# Mutating a minibinder against a DUF4274 domain-containing protein

Target, a DUF4274 domain-containing protein from the Rhizobium/Agrobacterium group: MDGKFDSYDAEQRAMINWLTGRSPDARHAIAEDLNFDFAEDVFEWILTQPGCDLATAASYFWRAGPLECLEHPDTFEEDNLTIKRLVDRVNAGFYSRSEIYYGGQELWEGEEVCSWTVEEAEELREFARTHKASDLPWTLPEALVPPFGHRPVRISDEEDPSKSEELRRLFAGLGTGSGLIQQA

Starting minibinder, 73 residues: MSRAELGRRVLERLSPEEREELFRQLEREFPKSAKKARAIFASGDDEAAFRYVARQFLPPSGILQRGLKRLLQ

A model of the two together, with the target as the first chain:
Amino acid sequence: MDGKFDSYDAEQRAMINWLTGRSPDARHAIAEDLNFDFAEDVFEWILTQPGCDLATAASYFWRAGPLECLEHPDTFEEDNLTIKRLVDRVNAGFYSRSEIYYGGQELWEGEEVCSWTVEEAEELREFARTHKASDLPWTLPEALVPPFGHRPVRISDEEDPSKSEELRRLFAGLGTGSGLIQQA
Amino acid sequence: MSRAELGRRVLERLSPEEREELFRQLEREFPKSAKKARAIFASGDDEAAFRYVARQFLPPSGILQRGLKRLLQ
């Protein structure tokens, strides 16, 4: 194995342990850096912590492919269960902390930034209008529609995956493909 | 323009070799997402499949980013 861990399960447990003493901002920064396919336990842990920022919940929701999940429910059965739990937490007011700015998913860096999240929100609303409520596993909570929040994330260099070689090395398996994700 | 249309137009701007490399990279780096994307393609909903693939490269990969730059020029 190319790190200090013998499985992704062990690596995820170590990441959760590292995150336990960290702020909601640090947890947000890590969530933004994680490989979506390999960090399922870490995401679920972060999203269920008291004080988890609404921006972190929104980042997960929009990365999960919510429109595709509704359009192809057989392919995304498990994803829709996870999204429903998140949506229920949003609607229950679980994510009362909303300090970190969330402007939506951005398509590229270093050029004109194009956020399509507001357009996708309208597509989700239209899907709900054209389908029976009993056929929908969840509906878009309007609280997740950007923009919201009022300040950038605040983390130390050792908590920033882009600046901490130690952090990247320790958890390389969870950020596999990070050049595709964390270079935003 | 919708995300589905944007995704499709970006992929059309990639050479056949770049498209194949993108799929190989997706399968290597995001195997669970690639499996879902293939299931969408198998259902015949190419637009949703391209939209879902594009999402996994946000921020975009170098290959996808080059396709975006070509589209915008």

The target's site mixes acidic residues, including Asp37, Glu68, Glu71 and Glu120, with the rings of His72, Phe76, Trp108 and Trp116. Every structure and outcome here reflects a computed picture of the interface rather than an experiment.

Each design mutates the baseline, the best binder so far. Residues belong to the binder unless marked as the target's.

## Design 1

What do Phe50Asn and Arg55Glu, both in helix 4, do to the starting complex?

Result: They are predicted to stabilize it and become part of the baseline. Position 50 makes no lasting contact either way. Arg55 forms salt bridges with target Glu68 and Glu120, whereas Glu55 puts a negative charge beside them and rests against target Trp116. The binder shifts, and Arg3 trades target Glu68 for Glu123. These contacts do not readily explain the gain.

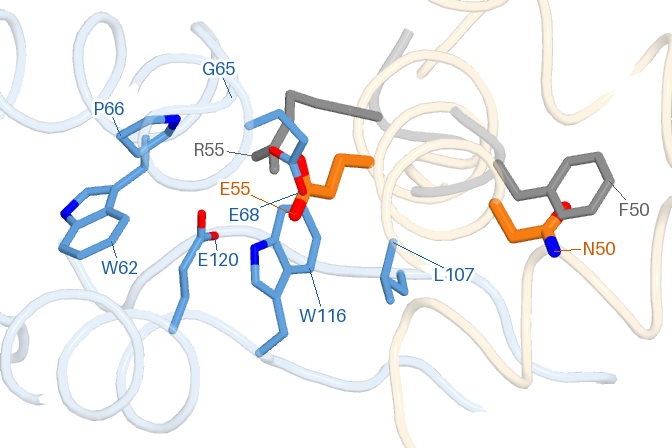
Arg55Glu and Phe50Asn, with old side chains gray, new ones orange, and target residues, including Glu68, Trp116 and Glu120, blue. Dashes in these pictures mark polar contacts in a single prediction; a bond that most other predictions lack is treated as absent in the text.

## Design 2

How does the loop mutation Asp45Lys fare with Arg51Val in helix 4?

Result: The predicted effect is strongly negative, so the baseline stays. Lys45 loses the aspartate's hydrogen bond to target His72. Short, neutral valine cannot replace Arg51's salt bridges to target Glu68 and Glu71, and the binder moves. Either loss could matter.

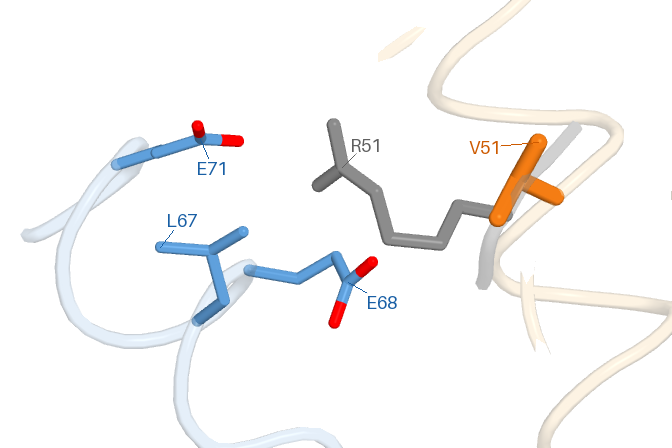
Arg51Val with target Leu67, Glu68 and Glu71.

## Design 3

What if Asp45Lys comes with Arg51Leu?

Result: This pair is predicted to diminish binding sharply and is dropped. Lys45 lies against target His72 without a hydrogen bond, and Leu51 only grazes target Glu68. A larger hydrocarbon apparently cannot make up for the missing polar contacts.

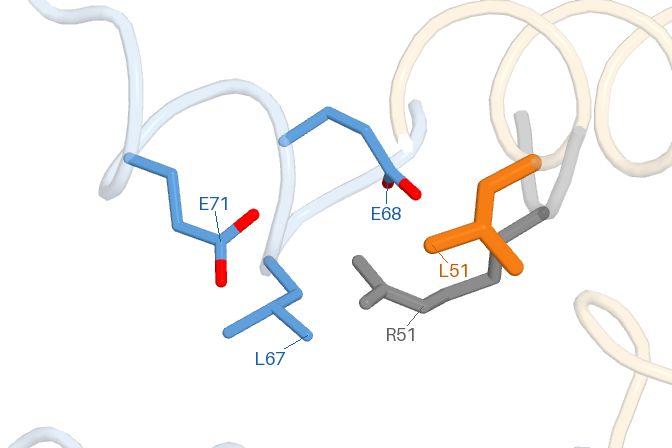
Arg51Leu with target Leu67, Glu68 and Glu71.

## Design 4

What follows from Lys32Gly in helix 3 plus Glu55Val?

Result: They are predicted to destabilize the complex greatly, and neither is kept. In the baseline, Lys32 contacts target Asp37 and pairs with target Glu40. Glycine removes that side chain and may loosen the helix, but the mutant cannot be placed reliably, so its contacts are unknown.

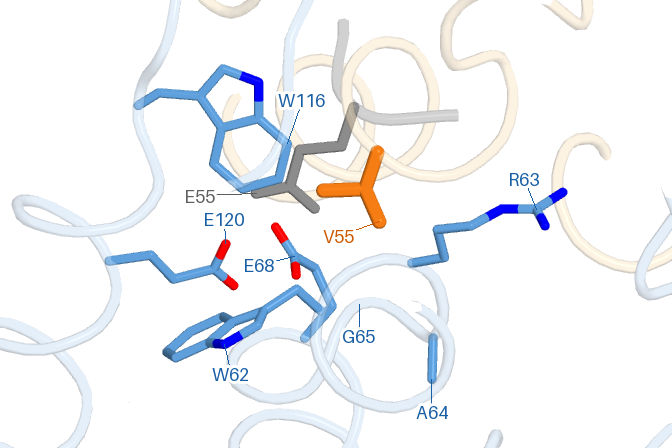
Glu55Val with target Glu68, Trp116 and Glu120.

## Design 5

How do Gly62Glu and Leu72Arg in helix 5 affect the complex?

Result: The pair is predicted to boost binding, giving a new baseline. The binder shifts, yet position 62 still lacks a steady partner, and Arg72, like leucine, only brushes target Trp108. The contacts leave the gain unexplained, though replacing glycine might firm up the helix.

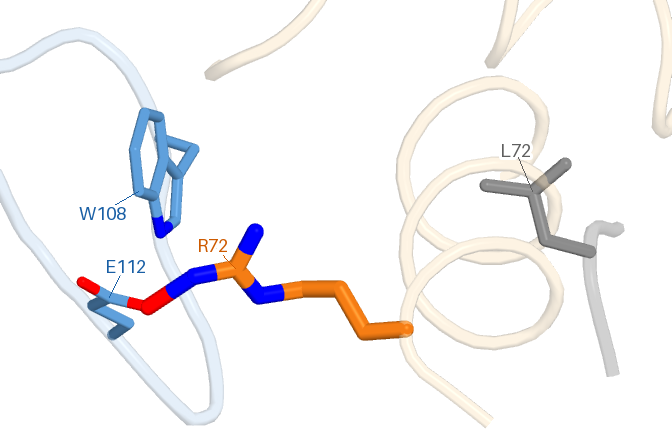
Leu72Arg with target Trp108 and Glu112, the old binder overlaid on the new pose.

## Design 6

What happens with Lys36Gly in helix 3 and Arg72Asn?

Result: The predicted effect is roughly neutral, and the baseline stands. Gly36 gives up a salt bridge to target Asp79 and most of the packing against target Thr75 and Phe76, while Asn72 has no lasting contact. Ala39 now meets target Thr75, perhaps compensating.

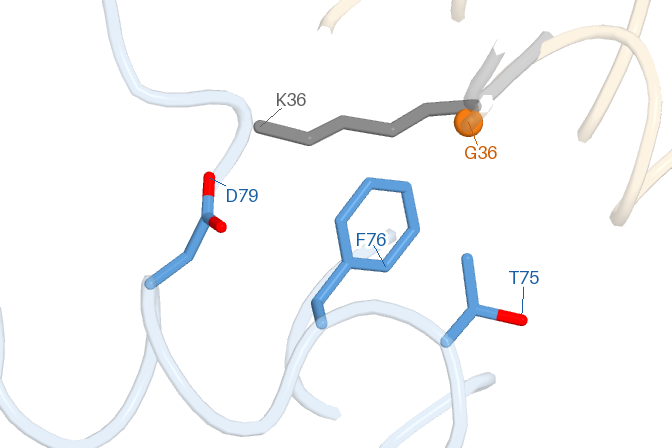
Lys36Gly with target Thr75, Phe76 and Asp79.

## Design 7

What comes of Ser33Arg in helix 3 with Tyr52Ile in helix 4?

Result: Binding is predicted to diminish steeply, so both are discarded. Arg33 keeps the backbone hydrogen bond to target Asp37 but loses the one from serine's hydroxyl. Ile52 still touches target Glu68 but misses target Phe76, which the tyrosine ring reaches. In the shifted pose, Gln56 also loses its bond to target Arg63.

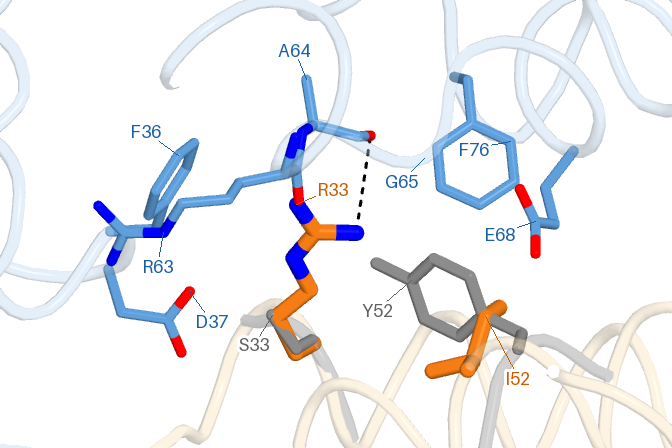
Ser33Arg and Tyr52Ile with target Asp37, Glu68 and Phe76.

## Design 8

How does Ser33Leu do alongside Gln56Trp in helix 4?

Result: The predicted effect is strongly negative, leaving the baseline unchanged. Leu33 sits against target Asp37, but its side chain cannot hydrogen-bond. Trp56 exchanges glutamine's hydrogen bond to the backbone of target Arg63 for a glancing touch on target Leu180. Bulk seems a poor substitute for these bonds.

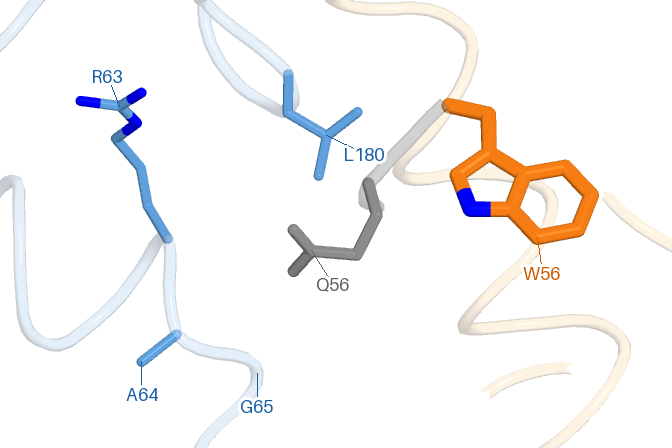
Gln56Trp with target Arg63 and Leu180.

## Design 9

What is the effect of Ala39Leu in helix 3 with Asp45Leu?

Result: They are predicted to destabilize the complex severely and are set aside. Baseline Ala39 just reaches target Thr75, and Asp45 bonds to target His72 as a leucine side chain cannot. No dependable pose emerges for the mutant, so the cause is uncertain.

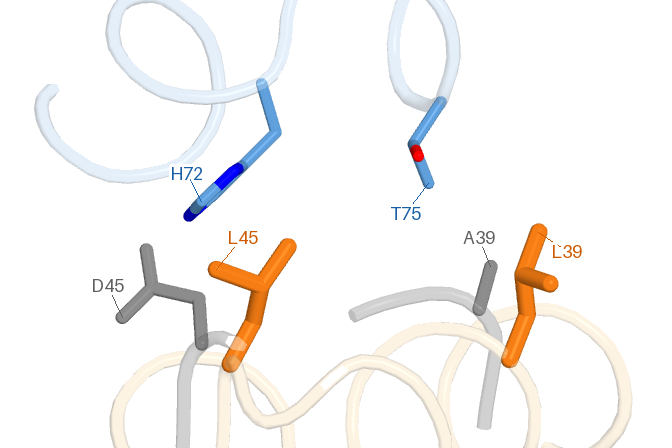
Asp45Leu and Ala39Leu with target His72 and Thr75.

## Design 10

What about two loop mutations, Phe30Asn and Asp45Gln?

Result: Together they are predicted to diminish binding greatly, and the baseline holds. Asn30 replaces packing against target Asn35 with a hydrogen bond. Gln45 removes a like charge near target Glu71 but loses the bond to target His72. Lysine loses it too, which suggests that this bond matters.

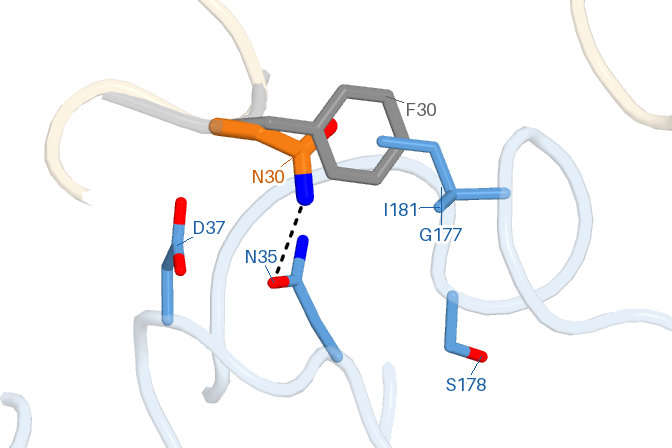
Phe30Asn with target Asn35 and Asp37.

## Design 11

How does Leu6Ile in helix 1 combine with the reversal Glu55Arg?

Result: The predicted effect is negative, and neither carries forward. Position 6 moves from target Trp116 to Trp108. Arg55 regains its salt bridges to target Glu68 and Glu120, while Gln56 loses its bond to target Arg63. Complementary charge at position 55 appears not to guarantee improvement.

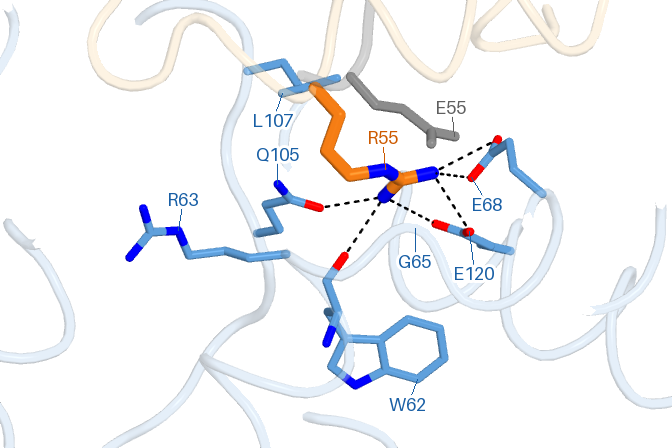
Glu55Arg with target Trp62, Glu68 and Glu120.

## Design 12

What do Arg13Met in helix 1 and Phe23Asn in helix 2 bring?

Result: They are predicted to stabilize the complex, and both join the baseline. Neither position steadily touches the target before or after, so any benefit is presumably indirect.

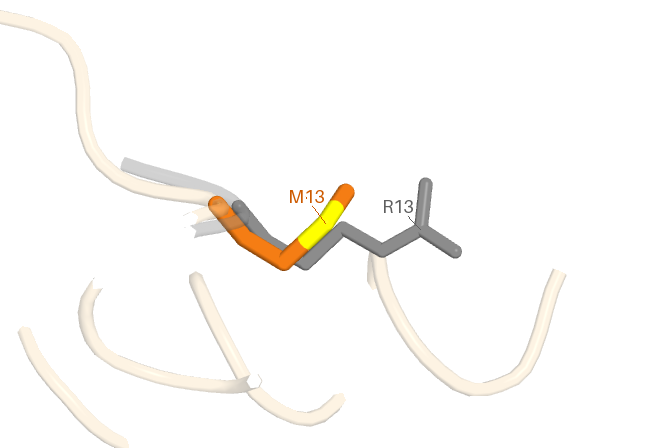
Arg13Met, with no target residue near enough to draw.

## Design 13

How do Arg28Glu in helix 2 and Glu62His compare with the baseline?

Result: Predicted binding is essentially unchanged, and they are not adopted. Position 28 only skims target Phe38 with either charge, and position 62 still has no regular partner, which may explain the tolerance.

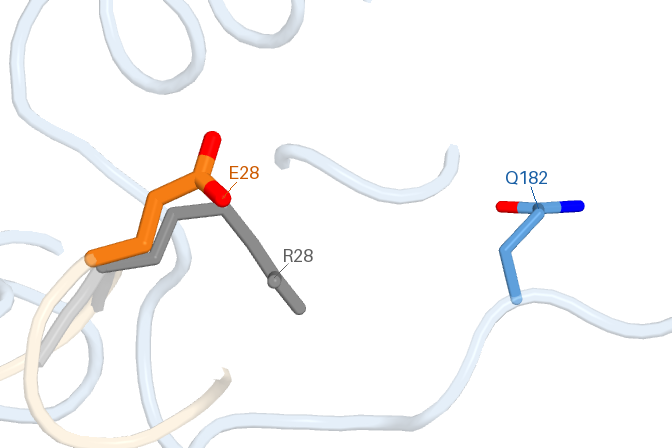
Arg28Glu with target Gln182.

## Design 14

What happens with Arg3Asn in helix 1 and Gln65Gly in helix 5?

Result: A large destabilization is predicted, so the baseline remains. As the binder shifts, Asn3 hydrogen-bonds to target Trp116 and Glu119 but lacks arginine's salt bridges to target Glu120 and Glu123. Gly65 loses a bond to the backbone of target Trp108 and contact with target Glu109. The new bonds seem insufficient to offset these losses.

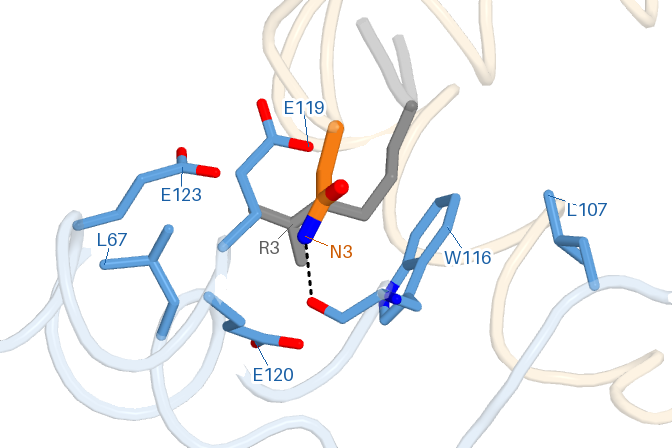
Arg3Asn with target Trp116, Glu119, Glu120 and Glu123.

## Design 15

Where do Gln25Thr in helix 2 and Lys36Leu lead?

Result: The pair is predicted to diminish binding and is not retained. Thr25 loses a faint contact with target Gln182. Leu36 keeps the packing against target Thr75 and Phe76 but not the bridge to target Asp79. Design 6 tolerates losing that bridge, so its loss alone is an unlikely explanation.

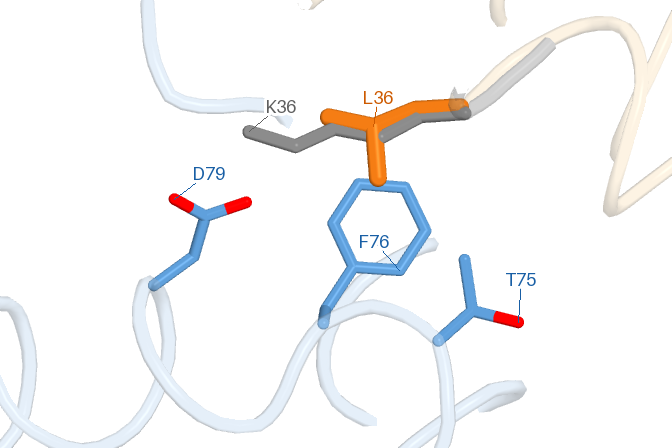
Lys36Leu with target Thr75, Phe76 and Asp79.

## Design 16

What does Glu55Met do together with Lys69Asp in helix 5?

Result: The predicted effect is strongly negative, and both are left out. Met55 removes the like-charge pairing and settles against target Arg63 and Trp116, while Asp69 loses lysine's slight contact with target Glu109. The binder shifts, and Arg3 swaps target Glu123 for Glu68. That rearrangement, or the added acid near an acidic target loop, may contribute.

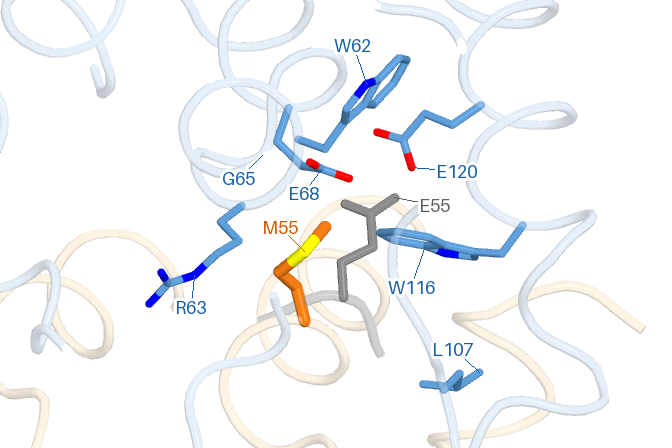
Glu55Met with target Arg63, Glu68 and Trp116.

## What this target wants from a binder

The best overall is design 12, carrying Arg13Met, Phe23Asn, Phe50Asn, Arg55Glu, Gly62Glu and Leu72Arg. Its interface is modelled with confidence, and its predicted binding is far better than the starting binder's.

Final sequence: MSRAELGRRVLEMLSPEEREELNRQLEREFPKSAKKARAIFASGDDEAANRYVAEQFLPPSEILQRGLKRLRQ

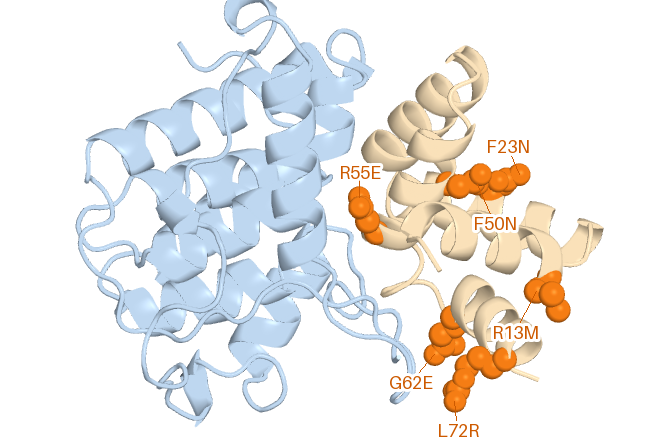
The final complex, with the target pale blue, the binder pale orange, and side chains that differ from the start as orange spheres.

All mutations come in pairs, so individual roles are inferred. The predictions favor arginines at positions 3 and 51, reaching target Glu120 and Glu123, and Glu68 and Glu71, respectively. They also favor well-placed hydrogen-bonding side chains: Ser33 for target Asp37, Asp45 for target His72, and Gln56 and Gln65 for the target backbone. Aromatic Tyr52 and positively charged Lys32 appear worth keeping, as does Phe30.

At position 55, designs with glutamate are preferred over those with arginine, valine or methionine, despite the nearby target acids. Positions 28 and 62 seem tolerant, and mutations away from the interface can help. The predictions argue against trading the key polar contacts for hydrophobic bulk, and against removing Asp45 or Glu55 merely because their charges look mismatched.